The target was the mannitol-specific IIC component of a Bacillota PTS system, possibly just one domain of it: MKGKKIEKKISKIVVACDAGMGSSAMGASTLKNKLKQAGVDVEVVNTAIDQIPGDADLVITHESLAQRAKSHAPKAEHISIKNFIGSPVYDELVERLSK

The starting binder was a helical minibinder of 89 residues: SRRDRRALRDIYEGFKNTFELIKEHPKHADRLRRDFFRDMRHLVEKVSDEGGVLRVLDRAEREAENDQQRQIVREVRRMAREVFRRMNQ

Predicted complex (target, then binder):
């Protein structure tokens, strides 16, 4: 019997905050630029928590909003961050997605 | 150090990216500035190389395109000087 572990392909990343502008726009723009510089073709958008699209594969939010984000988009993978500028998560994602 | 160089890069790129966002979304400038300043404070608090931070701020001020951008840099400079003053006590 063969079990294969198939990792979910990440096609759409959503950076979310309470209002959908400000913190999430800064985070989305930062991640877009880093992915572009690495040649990684993944869609990145910013939204309010309540507007996270159902096709989001990965949602990035501030840790204080993580519970709301998980409740709104339970099927997505969730990453919590402390700062939208300078988060180590962006470089970690670029490395992960460049494989 | 390598950690400081990464943080200095993030500070500089943060200015450039946020300046473009404010130009693209002028009605959100107050929220963008507030969120930006908060994140910059956290970054500056993690950097030990005060001279490096000041040089990044000098560069950002030279490259600023208007008075609003210059004022944002000057606000971060005032905050950075306060952070380093506390760290040296």
């Amino acid at each position: 019997m063969k079990g294969k572990k198939i990792e979910k392909k990440i096609s759409k990343i959503v950076v979310a905050c309470d209002a959908g502008m400000g913190s999430s726009a800064m985070g989305a723009s930062t991640l877009k630029n880093k992915l572009k510089q690495a040649g990684v073709d993944v869609e990145v958008v910013n939204t309010a928590i309540d507007q996270i699209p159902g096709d989001a594969d990965l949602v990035i939010t501030h840790e204080s909003l993580a519970q709301r984000a998980k409740s709104h988009a339970p099927k997505a993978e969730h990453i919590s961050i402390k700062n939208f500028i300078g988060s180590p998560v962006y470089d970690e994602l670029v490395e992960r997605l460049s494989k | 150090s390598r950690r400081d160089r990464r943080a200095l890069r993030d500070i500089y790129e943060g200015f450039k990216n946020t300046f473009e966002l404010i130009k693209e979304h002028p009605k959100h400038a107050d929220r963008l500035r507030r969120d930006f300043f908060r994140d910059m404070r956290h970054l500056v608090e993690k950097v030990s190389d005060e001279g490096g931070v000041l040089r990044v701020l000098d560069r950002a001020e030279r490259e600023a395109e208007n008075d609003q951008q210059r004022q944002i840099v000057r606000e971060v400079r005032r905050m950075a000087r306060e952070v380093f003053r506390r760290m040296n006590q």

The site had two parts. One ran from target loop residues A19, M21 and G22 into a helix bearing S23, A25, M26, S29, T30 and N33. The other was the target loop from K82 to S87. The binder met both, mainly through its first two helices. All structures were computed, and so was every verdict on binding; nothing was measured. Each design was made from the best one so far, called the reference, and compared with it.

The first design carried G14->A in helix 1, where the glycine only grazed target I85. The modelled interface improved, and this became the reference. A14 rested against I85, while binder D39 traded hydrogen bonds to the backbone of target F84 and I85 for a backbone bond with N83. The added methyl probably filled a small gap and steadied the helix.

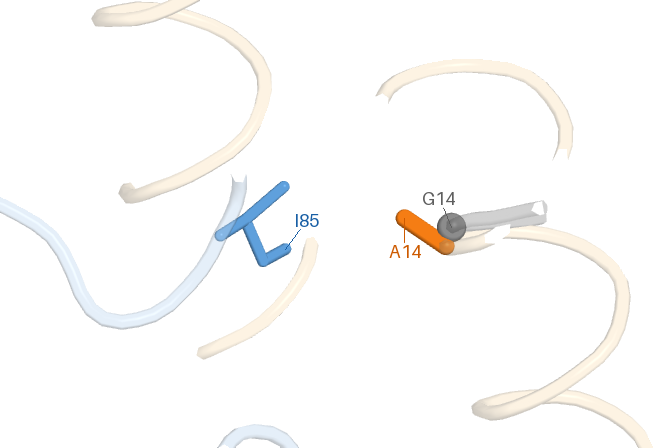
G14->A beside target I85, with the old residue in gray, the new one in orange and the target in blue. In every panel, a dashed line is a polar contact in that particular model; a bond that most other predictions lack is treated as absent in the text.

L21->M replaced a helix 1 leucine that lay against target A25 and M26. The modelled interface deteriorated sharply, and the binder could no longer be placed with confidence. Methionine is also hydrophobic, so leucine's branched, less flexible shape may have been what mattered.

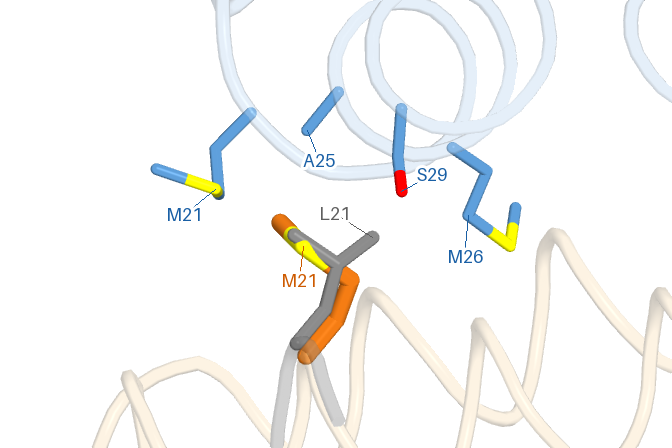
Binder L21->M with target M21, A25, M26 and S29.

In helix 2, H42->E changed a residue that lightly brushed target N83. The mutation improved the modelled interface and was carried forward. E42 made only glancing contact with target K82 and N83, and binder M40 gained packing against target I85. A negative charge near K82 may have helped, although no salt bridge appeared.

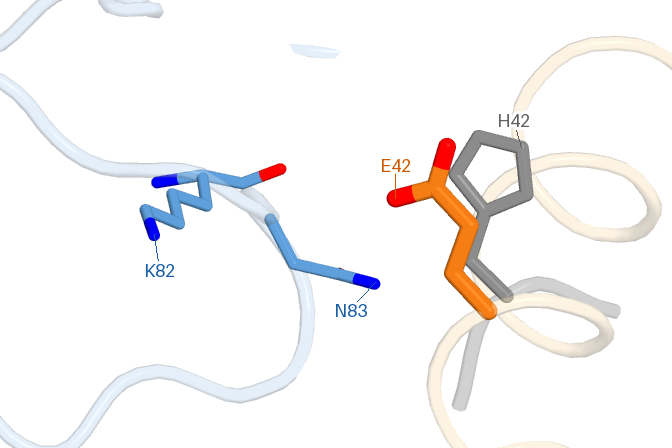
H42->E with target K82 and N83.

L32->N put an amide in place of the helix 2 leucine covering target G22. A large deterioration followed, leaving no reliable model of the complex. Glycine exposes a flat patch of backbone, which a polar side chain probably covered less well.

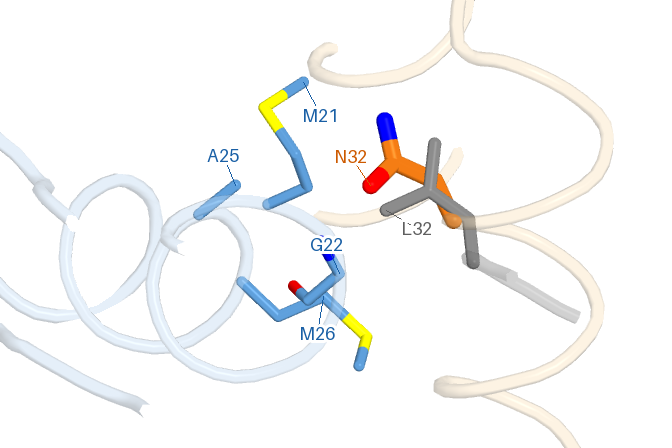
L32->N with target M21, G22, A25 and M26.

R6->K/N17->L altered two helix 1 residues: R6 formed a salt bridge with target D91, and N17 a hydrogen bond with target N33. The modelled interface deteriorated greatly. K6 kept the bridge, L17 lay against target S29 and T30 without the hydrogen bond, and binder L43 lost target G86. Losing the polar contact was a plausible cause, but neither mutation was tested alone.

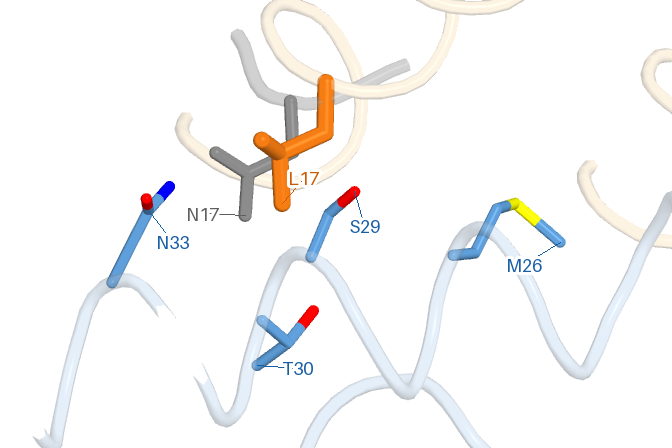
N17->L with target M26, S29, T30 and N33.

F36->V shrank a helix 2 residue that touched target M26 and I85, spanning both parts of the site. The result was a far poorer modelled interface. V36 reached only M26, and a new hydrogen bond from binder N17 to target T30 did not compensate. Valine was probably too small to fill the ring's space.

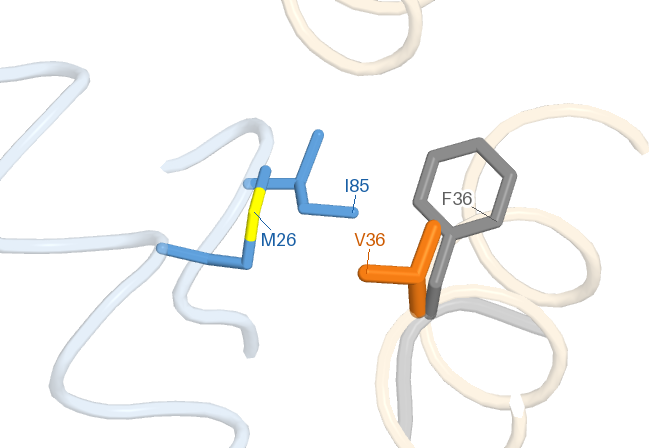
F36->V with target M26 and I85.

L32->A trimmed the leucine over target G22 to a methyl group. The modelled interface deteriorated severely, and the binder's placement became uncertain. Since alanine is nonpolar and suits helices, this result and the asparagine together suggested a need for hydrophobic bulk.

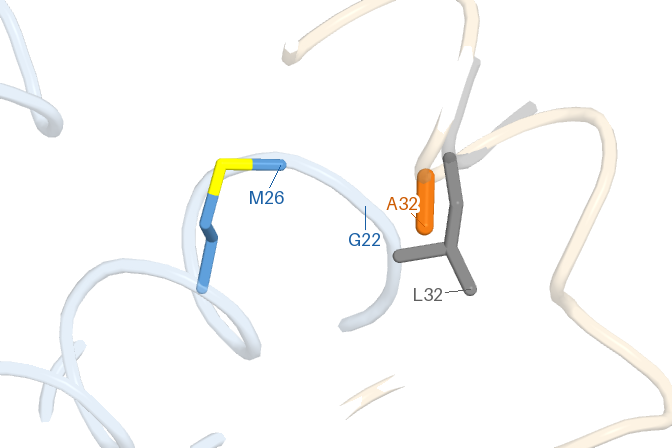
L32->A with target G22 and M26.

E42->F exchanged the glutamate at the fringe of target K82 and N83 for an aromatic ring. This caused a steep deterioration in the modelled interface. F42 packed against N83, but binder M40 lost target I85. Closer contact apparently did not repay the loss of the charge and that neighbouring packing.

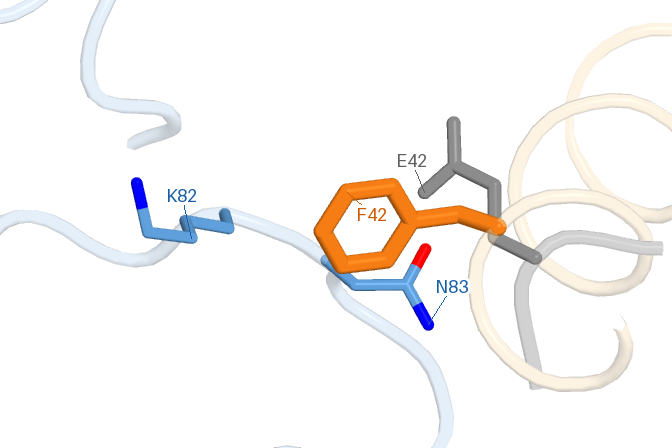
E42->F with target K82 and N83.

F36->M placed a flexible chain where the ring had met target M26 and I85. The modelled interface deteriorated markedly. Like valine, the methionine kept only M26, which suggested that hydrophobicity could not substitute for phenylalanine's broad, rigid shape.

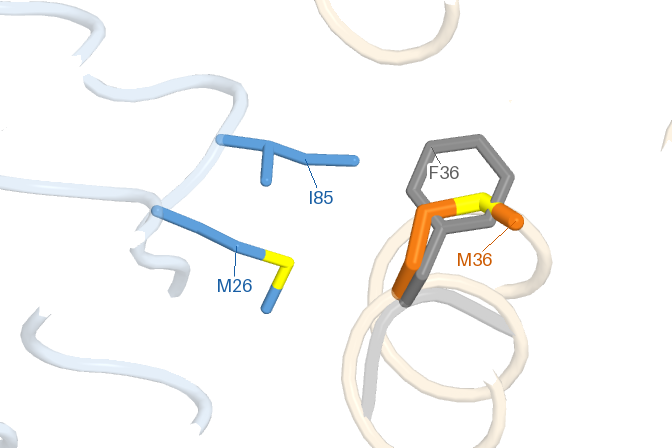
F36->M with target M26 and I85.

D39->E/V76->F combined mutations in helices 2 and 4. D39 touched target N83 and I85 and had a backbone hydrogen bond with N83, whereas V76 had no lasting target contact. The modelled interface deteriorated. E39 added packing against target F84 and bonded to the backbone of F84 and I85, but the N83 bond went, and binder L43 lost target I85 and G86. The longer acid may have displaced that packing, though F76, still off the interface, could have disturbed the fold.

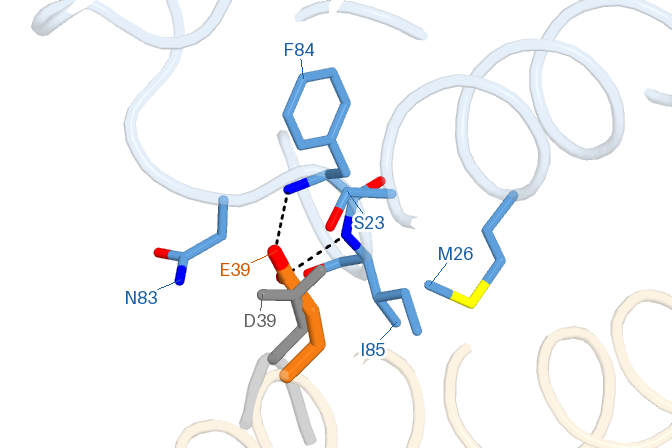
D39->E with target S23, M26, N83, F84 and I85.

D39->E/E42->G lengthened the same aspartate beside target N83 and I85 and removed the side chain skirting K82 and N83. Here too the modelled interface deteriorated. E39 repeated its contacts, G42 hardly reached N83, and binder M40 and L43 both came off the target loop. The recurring loss at L43 cast suspicion on E39, but glycine could also have loosened the helix.

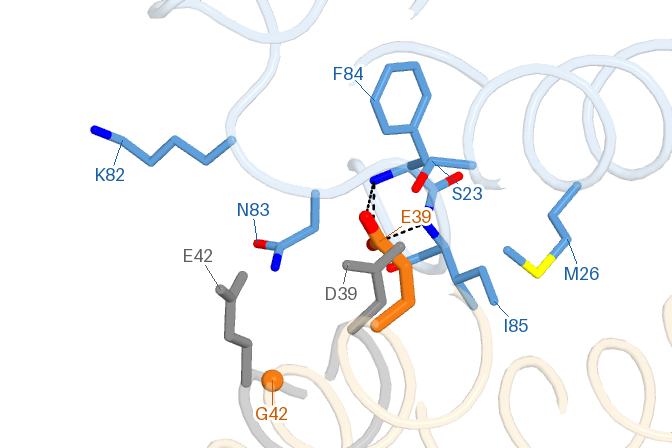
D39->E/E42->G with target S23, M26 and K82 through I85.

E42->V set a small branched residue where glutamate had skimmed target K82 and N83. The modelled interface deteriorated, though less than with phenylalanine. V42 settled against N83 with no contacts lost elsewhere, so packing did not explain the result. The missing charge or valine's weak helix preference might have.

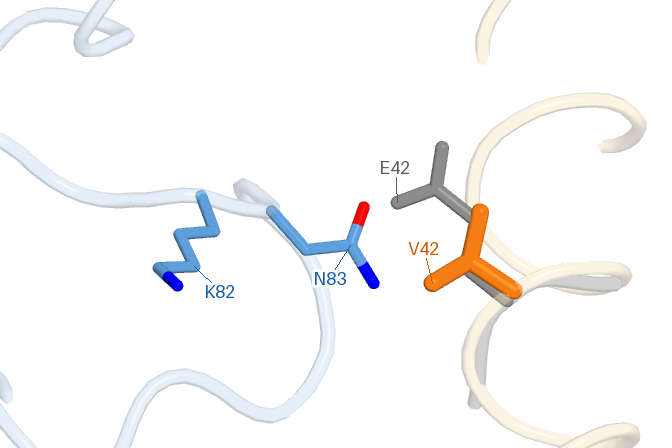
E42->V with target K82 and N83.

D35->F/D39->E changed two helix 2 aspartates. D35 touched target G22 and hydrogen-bonded to S23 and its backbone, while D39 lay against target N83 and I85. The modelled interface was essentially unchanged, and the reference stayed. F35 covered target G22, S23 and M26, and E39 bonded to S23, N83 and the F84 backbone. Binder R31 lost target A19 and G22, and binder L32 shifted from G22 to target M21. Gains and losses seemed to cancel.

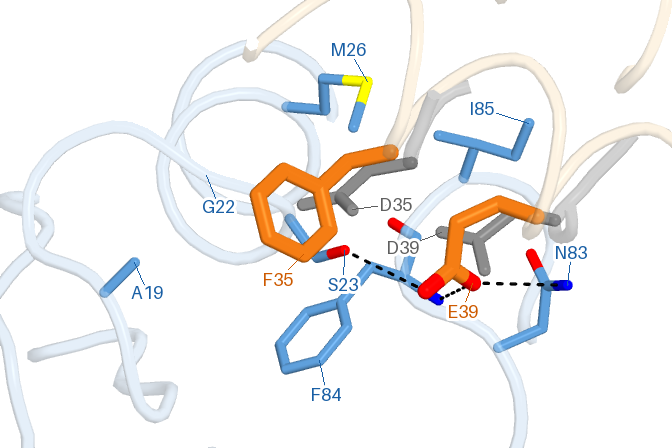
D35->F/D39->E with target A19, G22, S23, M26, N83, F84 and I85.

D39->N/G51->A neutralised the aspartate against target N83 and I85 and replaced a helix 3 glycine with no regular target contact. The modelled interface improved, and both mutations entered the reference. N39 kept the old contacts and added hydrogen bonds to target S23 and the F84 backbone, plausibly because an amide can donate as well as accept. A51 stayed off the target but may have stabilised its helix, so the credit could not be assigned.

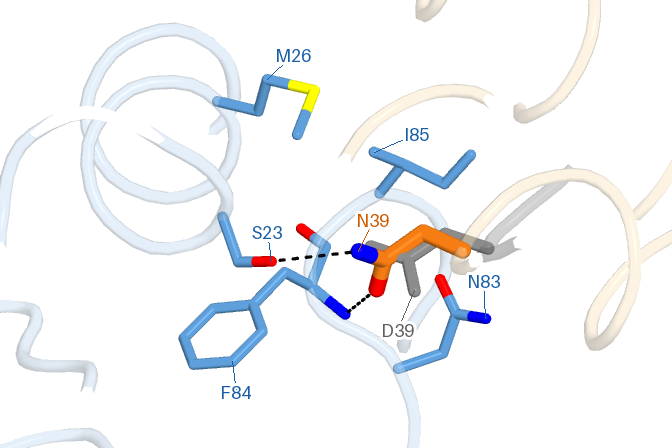
D39->N with target S23, M26, N83, F84 and I85.

R31->H/F36->Y altered a helix 2 arginine lying across target A19, M21 and G22, and the phenylalanine, which in this reference touched only target M26. The modelled interface deteriorated heavily. H31 retained just G22, while Y36 still met M26. Histidine's shorter reach, a poorly accommodated tyrosine hydroxyl, or both could have been responsible.

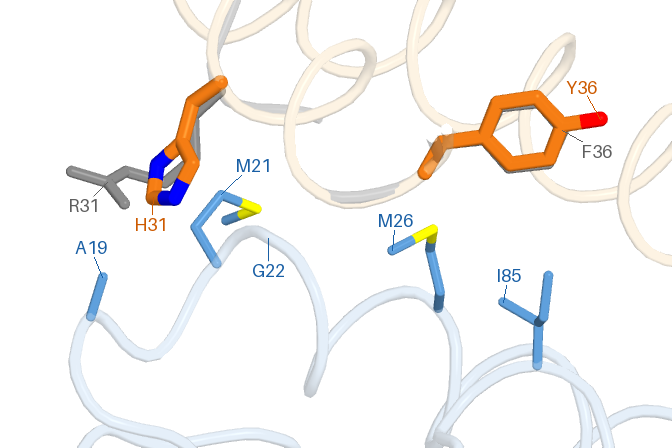
R31->H/F36->Y with target A19, M21, G22, M26 and I85.

L21->M/D35->Q replaced the leucine against target A25, M26 and S29 and the aspartate that touched target G22 and bonded to S23. The deterioration was large, with no trustworthy placement of the binder. L21->M had done as much alone in an earlier background, so little could be inferred about glutamine.

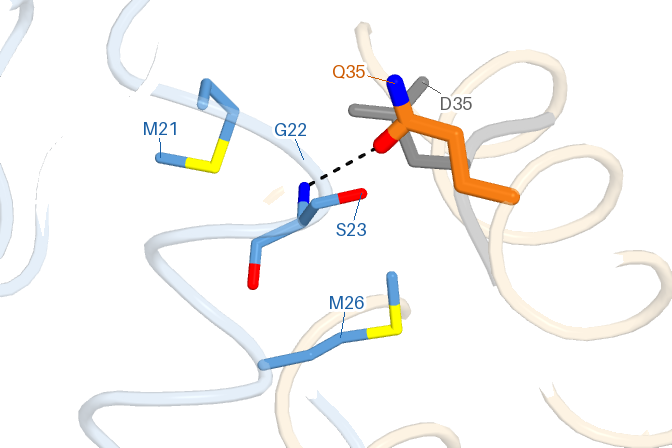
D35->Q with target M21, G22, S23 and M26.

I22->L swapped isomers at a helix 1 position without persistent target contact. The modelled interface held about level, and the reference was kept. L22 did not engage the target either, and presumably served the fold much as isoleucine had.

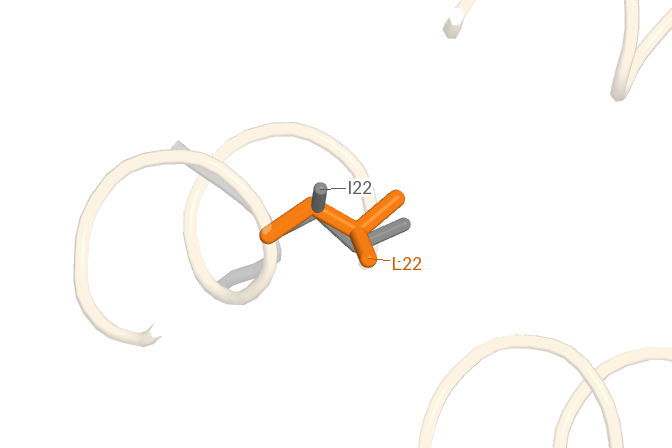
I22->L, with no target residue near enough to be drawn.

The best design overall carried G14->A/D39->N/H42->E/G51->A, and its confidently modelled interface was greatly improved over the start. Its sequence was: SRRDRRALRDIYEAFKNTFELIKEHPKHADRLRRDFFRNMRELVEKVSDEAGVLRVLDRAEREAENDQQRQIVREVRRMAREVFRRMNQ

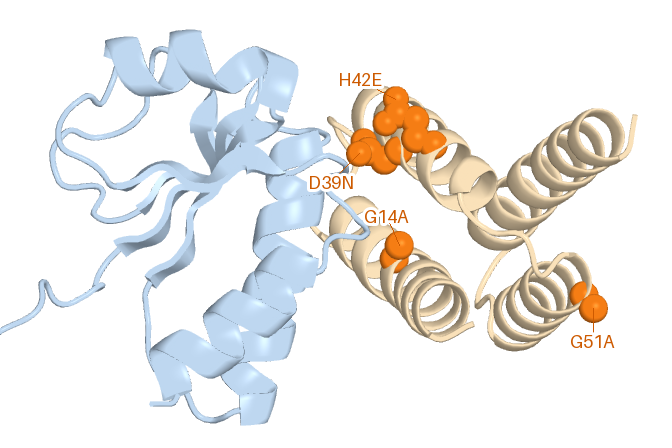
The final complex, with the target in pale blue, the binder in pale orange and the side chains that differ from the start as orange spheres.

The predictions favored a binder that held both parts of the site. Against the target stretch from A19 to N33, they favored leucines at binder positions 21 and 32 and phenylalanine at 36. Binder N17, bonded to target T30 and N33, and the long R31 also seemed worth keeping, though each was changed only in a pair. Binder D35 bonded to target S23, but phenylalanine there was tolerated alongside E39. Around target I85 and G86, the favored arrangement had nonpolar packing from binder A14, M40 and L43, with glutamate at 42 near target K82. An amide at binder position 39, introduced together with A51, linked the two parts. The changes to avoid for predicted binding were methionine at binder position 21, small or polar residues at 32, loss of the ring at 36, hydrophobic residues at 42, and new contacts that came at the cost of packing by M40 or L43.